# Fitting a minibinder to elongation factor 1-beta

A surface that mixes exposed hydrocarbon with acidic side chains poses a chemical problem: a binder has to cover the greasy parts without cutting nearby charges off from water or a partner. This site on elongation factor 1-beta, from the TACK group of archaea, presented that mixture across its strands and loops.

The target sequence, possibly one domain of the protein: MAKVVVSLKILPEDIDTSLDELEKRIKENLPENYEILKSVKEPIAFGLYALKLYVSIPEETAGGTSKLEEIISGIEGVSQVEVLMVSRMFT

The starting design, a helical minibinder of 68 residues: SSALASFVETLRRIEREARSLEEEERGPEAFVEMMRRIGRRNFSEKQTRLLERIIERLAEEVARARAQ

This is the structural model for those sequences.
Amino acid sequence: MAKVVVSLKILPEDIDTSLDELEKRIKENLPENYEILKSVKEPIAFGLYALKLYVSIPEETAGGTSKLEEIISGIEGVSQVEVLMVSRMFT
Amino acid sequence: SSALASFVETLRRIEREARSLEEEERGPEAFVEMMRRIGRRNFSEKQTRLLERIIERLAEEVARARAQ
């Protein structure tokens, strides 16, 4: 099955938001065929961190990344989501 | 650059400028005032709320330091 990797930058609503809890909430709400491959905590400023996620989804996903963005944007504690890149996975 | 990337870069620049103020011994009050002035710029509602939370935390830290 052909897949793509979507990289996203996610800002929490507050500097006190646990990024581990945010990732857990995201993982719990992803469709079965979406998989978090990697997560990185990127320091921004003043103790604020962004969560960078690398998520695999099927290449032929209807609407591309829109459903993934909607799911993440709806998670408690998420302020903003931006797709950074979409790359094919080599299989 | 996206609006999110622009906001992030602005925060990083402000942190660098804040370190410069500290080196000039301008005191923490000048730093907090700079942060509050920035919150009145053209940021989205979500970005503004996040910035206000950051400012609130820094103001609390300043208040604690002065009480010592």
């Amino acid at each position: 099955m052909a897949k793509v990797v979507v990289s996203l930058k996610i800002l929490p609503e507050d500097i006190d938001t646990s990024l581990d809890e945010l990732e857990k909430r995201i993982k719990e709400n992803l469709p079965e065929n979406y998989e978090i491959l990697k997560s990185v905590k990127e320091p921004i400023a003043f103790g604020l961190y962004a969560l960078k996620l690398y998520v695999s989804i099927p290449e032929e996903t209807a609407g591309g990344t829109s459903k993934l963005e909607e799911i993440i944007s709806g998670i408690e504690g998420v302020s903003q989501v931006e797709v950074l890149m979409v790359s094919r996975m080599f299989t | 650059s996206s609006a999110l990337a622009s906001f992030v870069e602005t925060l990083r620049r402000i942190e660098r400028e804040a370190r410069s103020l500290e080196e000039e011994e301008r005191g923490p009050e000048a730093f907090v005032e700079m942060m509050r002035r920035i919150g009145r710029r053209n940021f989205s509602e979500k970005q503004t709320r996040l910035l206000e939370r950051i400012i609130e935390r820094l103001a609390e830290e300043v208040a604690r330091a002065r009480a010592q």

All structures and binding effects described here were computed, and none were measured. A script chose the mutations, and each variant was built on and compared with the best design so far, the current lead.

## Helix 1 along the target's strands

The first mutation was V8L, at a helix 1 valine that rested against target I44. With leucine swapped in, the binder was predicted to bind about as well as the starting design, which remained the lead. The longer side chain reached target L11 too, but binder S2 lost its hydrogen bond to target E82, so the changes may have cancelled.

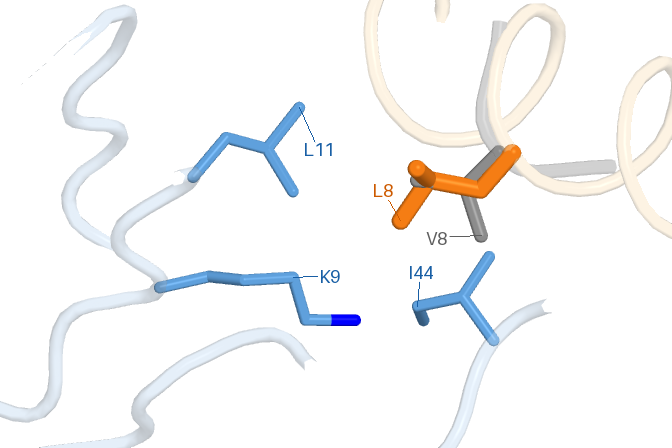
V8L beside target K9, L11 and I44, with the old side chain gray, the new one orange and target residues blue. The close-ups each come from a single predicted structure, whose polar contacts are dashed; the text follows the consensus of the predictions, so the two can differ.

F7S replaced the neighboring phenylalanine, which lay against target L11. The variant was computed to lower affinity. No reliable bound structure emerged, but serine was probably too small and polar to cover that leucine.

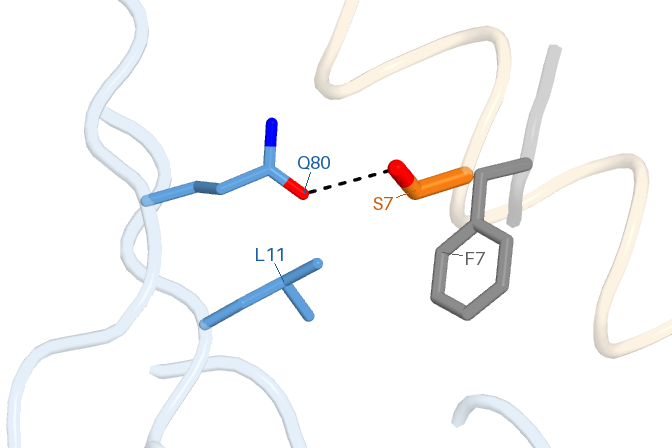
F7S with target L11 and Q80.

E15M/R53K changed two helices. Binder E15 had touched target A45 and F46 and hydrogen-bonded to the F46 backbone, while R53 on helix 3 formed a salt bridge with target D14. The predicted result was a loss of binding relative to the current lead. The complex could not be modelled with confidence. Methionine's inability to replace the hydrogen bond may have mattered, though neither mutation was tried alone.

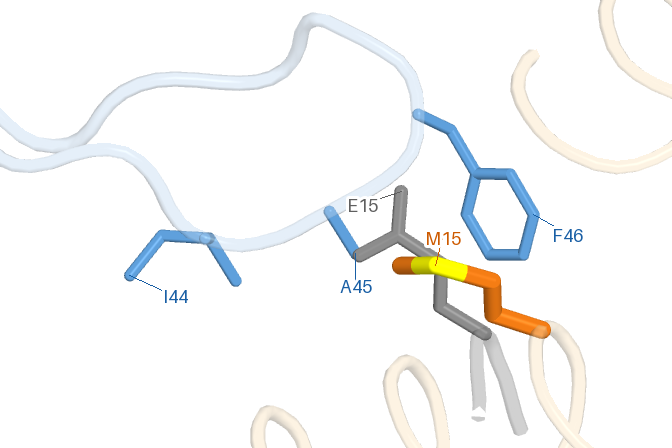
E15M with target I44, A45 and F46.

## Helix 3 near target Q80 and F46

Q47L replaced a helix 3 glutamine that leaned on target Q80 and hydrogen-bonded to it. The mutation was predicted to benefit binding, and the variant became the current lead. Leucine still lay against Q80, without the hydrogen bond. Binder K46 also lost a hydrogen bond, while binder S2, L4 and L11 gained packing against target E82, V81 and F46, respectively. Snug nonpolar contact may have been worth more here than polar bonds that compete with water.

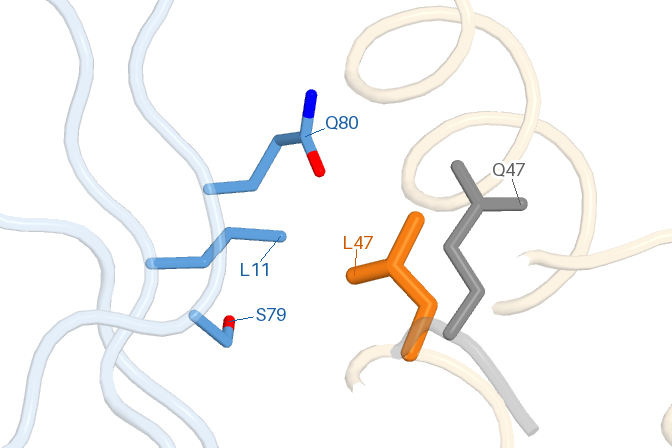
Q47L with target L11, S79 and Q80.

Further along helix 3, I54R replaced an isoleucine nestled among target I15, F46 and L48. It left the binder far less sticky in the prediction. There was no dependable pose to inspect, but forcing a long, charged side chain into a hydrophobic cluster was the likely cost.

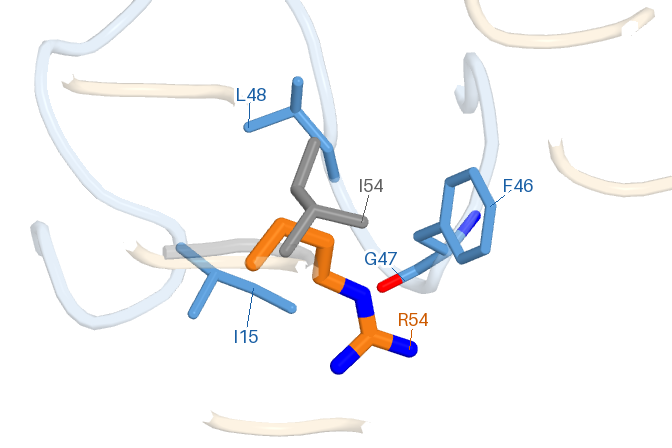
I54R with target I15, F46, G47 and L48.

## The start of helix 1 and the target's loops

In L4S/L58F, the original binder L4 had spanned target K9, L11, Q80, V81 and E82, and L58 on helix 3 had touched target F46. With both swapped, modelled binding ended up about level, and the current lead stayed. Serine kept contact with target Q80 and E82 and hydrogen-bonded to the latter, while phenylalanine still met F46. The new bond or the larger ring may have offset the lost packing.

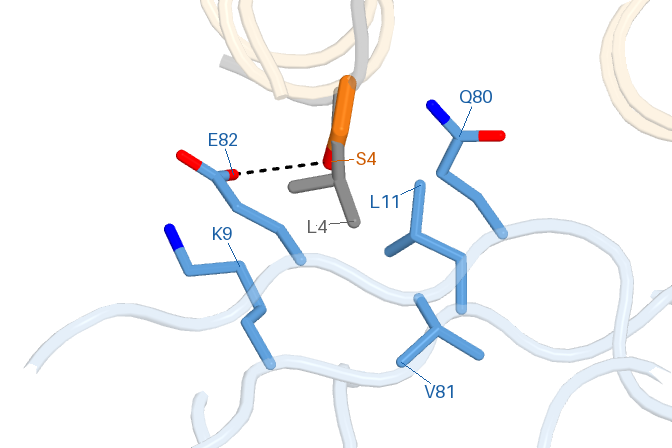
L4S with target K9, L11, Q80, V81 and E82.

F7E/I14V altered two helix 1 residues, which had covered target L11 and F46, respectively. The pair was computed to lower affinity sharply and gave no trustworthy complex. As with F7S, a polar residue seemed a poor substitute for the ring, although shortening I14 could have added to the damage.

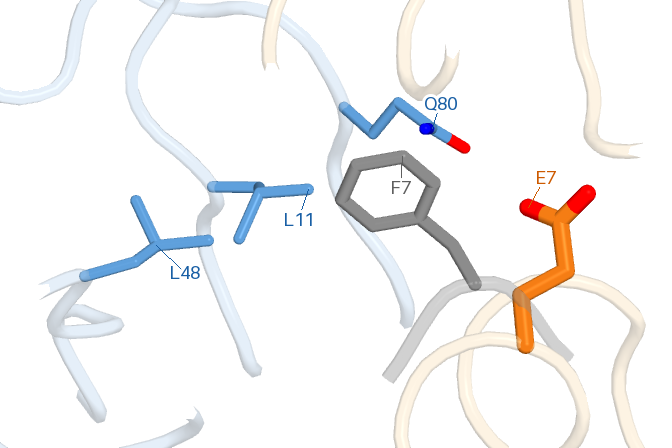
F7E with target L11, L48 and Q80.

S2D/L4M/R57Y changed binder L4 again, along with S2, which hydrogen-bonded to target E82, and R57 on helix 3, which touched target I15 and formed a salt bridge with D16. Predicted binding came out on par with the current lead, which was retained. Methionine kept all of leucine's partners, aspartate made no lasting contact, and tyrosine held only I15. The two lost polar interactions appeared dispensable, at least in this combination.

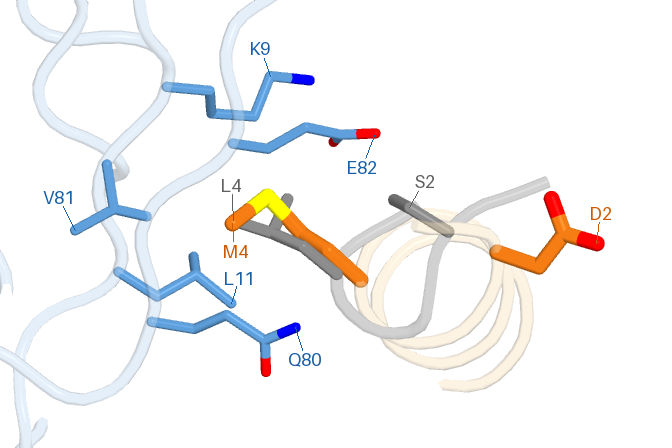
L4M and S2D with target K9, L11, Q80, V81 and E82.

L4W put tryptophan in place of the same strand-spanning leucine. It was predicted to be detrimental to binding. The ring reached target A50 but gave up V81, binder L11 left target F46, and binder R12 lost its salt bridge to target E42. The extra bulk may have nudged helix 1 out of place.

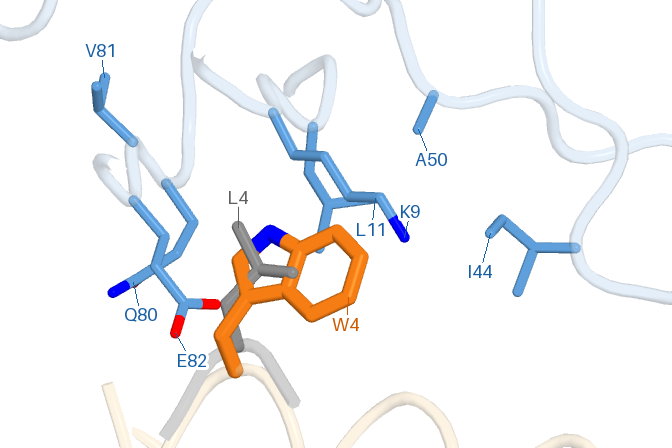
L4W with target K9, L11, I44, A50, Q80, V81 and E82.

## Across the strands, from target E42 to Q80

R12H replaced the helix 1 arginine that paired with target E42. It made the binder stickier in the model and was carried forward. Histidine hydrogen-bonded to the backbone of target I44, perhaps at less cost in flexibility than holding a long arginine still. Other contacts disappeared, including the hydrogen bond from binder E15 to target F46, so the structure only partly explained the gain.

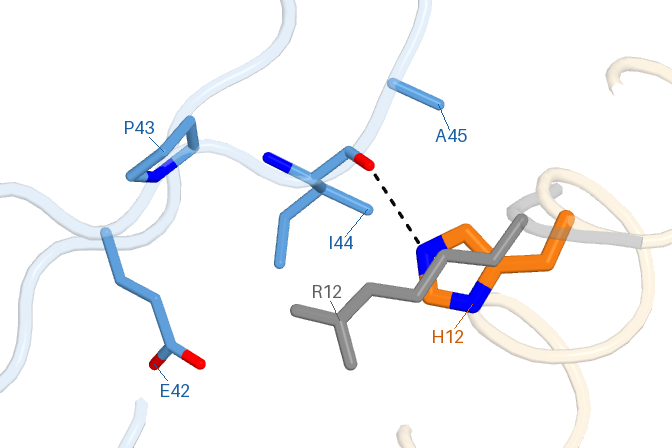
R12H with target E42, P43, I44 and A45.

L4V shortened the leucine that now touched target K9, L11, Q80 and E82. With valine swapped in, the binder was expected to bind much like the current lead, and the mutation was not kept. Valine reached the same partners, suggesting that the extra length was unnecessary.

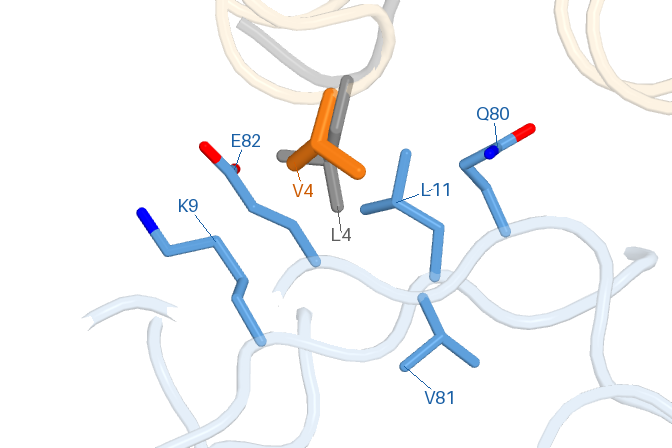
L4V with target K9, L11, Q80, V81 and E82.

V8E/L47Q replaced the valine on target I44 and returned the leucine on target Q80 to glutamine. This variant was computed to be strongly affinity-lowering. Glutamate formed a salt bridge with target K9 while still touching I44, and glutamine regained its hydrogen bond, but binder R53 lost a salt bridge to target D16. Undoing Q47L probably contributed, as might placing a charge against isoleucine.

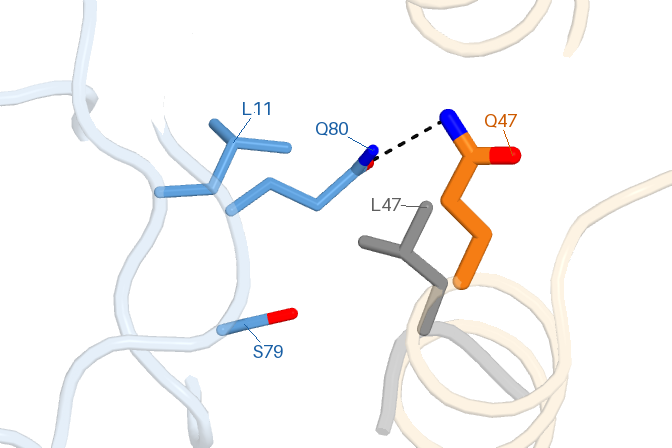
L47Q with target L11, S79 and Q80.

## The body of the binder and the interface rim

I38A/I55A trimmed isoleucines in helices 2 and 3, neither in steady contact with the target. The predicted result was a gain in binding, making this the current lead. The alanines made no steady contact either, and binder L50 lost touch with target E13. The helices may have settled differently, but the contacts did not explain the improvement.

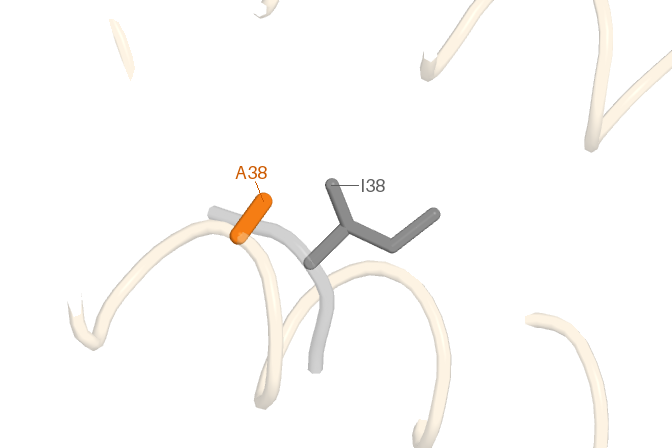
I38A, with no target residue close enough to be drawn.

L4V/H12R/P28V combined changes at the leucine lying across the target's strands, the histidine bonded to target I44, and a helix 2 proline with no steady target contact. Together they were predicted to benefit binding, and all three were kept. Binder V4 touched target L11, Q80 and E82, and V28 reached target F46. The restored arginine paired with target E42, hydrogen-bonded to the P43 backbone and lay along I44. Binder L11 and E15 also recovered their packing and hydrogen bond, respectively, with target F46. Because L4V alone had been neutral and histidine had earlier beaten arginine, P28V was a plausible contributor, though no variant isolated it.

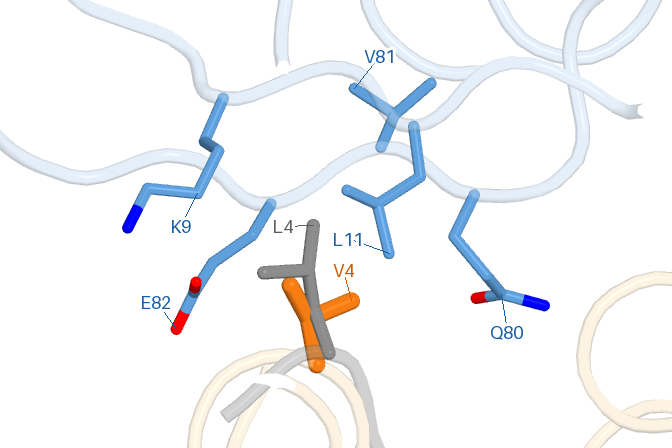
L4V with target K9, L11, Q80, V81 and E82.

E17L replaced a helix 1 glutamate that had no lasting contact with the target. It rendered the modelled binder far less sticky. Leucine found no target partner, binder E24 and V28 both left target F46, and binder K46 lost a salt bridge to target E13. The glutamate may have helped hold the helices in position.

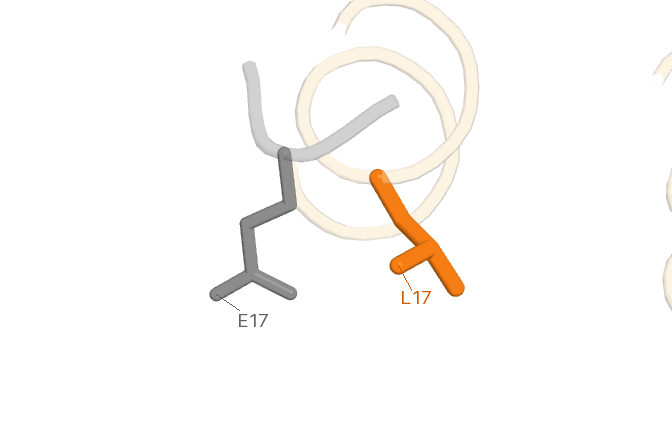
E17L, with no target residue near enough to show.

A5N enlarged a helix 1 alanine that only grazed target E82. With asparagine swapped in, predicted binding ended up much weaker. The new residue also just brushed E82, but binder R12 lost its hold on target P43 and I44, and binder E24 left target F46. Asparagine favors helices less than alanine does, which may have unsettled helix 1.

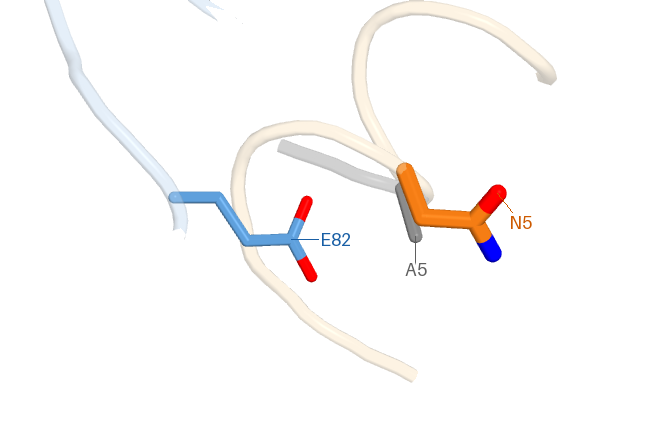
A5N with target E82.

R40S changed a binder loop arginine with no stable target contact. The variant was computed to preserve affinity, and the current lead stood. Serine likewise found no partner, consistent with a position outside the interface.

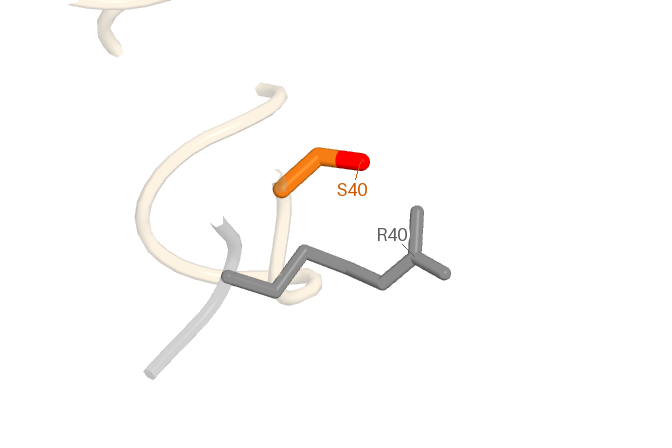
R40S, with no target residue close enough to appear.

## The interface as a whole

The best design carried L4V/P28V/I38A/Q47L/I55A, with position 12 back at arginine. It had a confidently modelled interface and was predicted to bind far better than the start.

Its sequence: SSAVASFVETLRRIEREARSLEEEERGVEAFVEMMRRAGRRNFSEKLTRLLERIAERLAEEVARARAQ

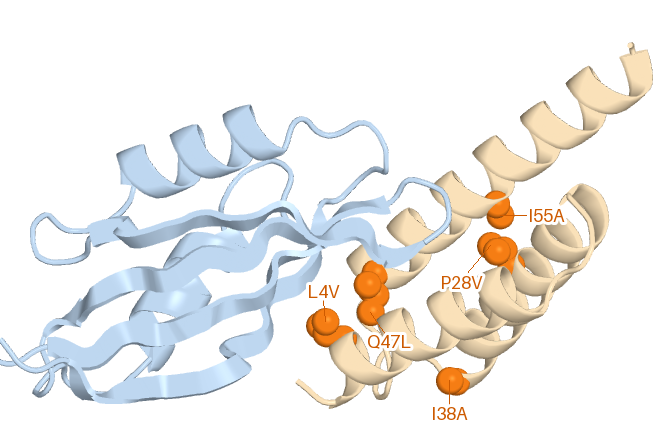
The final complex, with the target pale blue, the binder pale orange and side chains that differ from the start as orange spheres.

The predictions favored nonpolar cover for the target's hydrophobic residues. Binder V4 and F7 covered target L11, V8 met target I44, and binder L11, I14, V28, I54 and L58 gathered around target F46. Binder L50 and I54 shared target L48, and leucine was preferred to glutamine at position 47, against target Q80. Binder position 4 accepted leucine or valine, and methionine or serine alongside other mutations.

Polar contacts bordered this center, with binder K46, R53 and R57 facing the acidic loop of target E13, D14 and D16, and binder E15 bonding to the target F46 backbone. Histidine or arginine at binder position 12 could engage the nearby target backbone, with histidine favored in the only direct comparison.

Away from the main contacts, the predictions favored keeping binder A5 and E17 and pairing alanines at 38 and 55. At the interface, they argued against tryptophan at binder position 4, polar replacements for F7, and arginine in the hydrophobic seat of I54.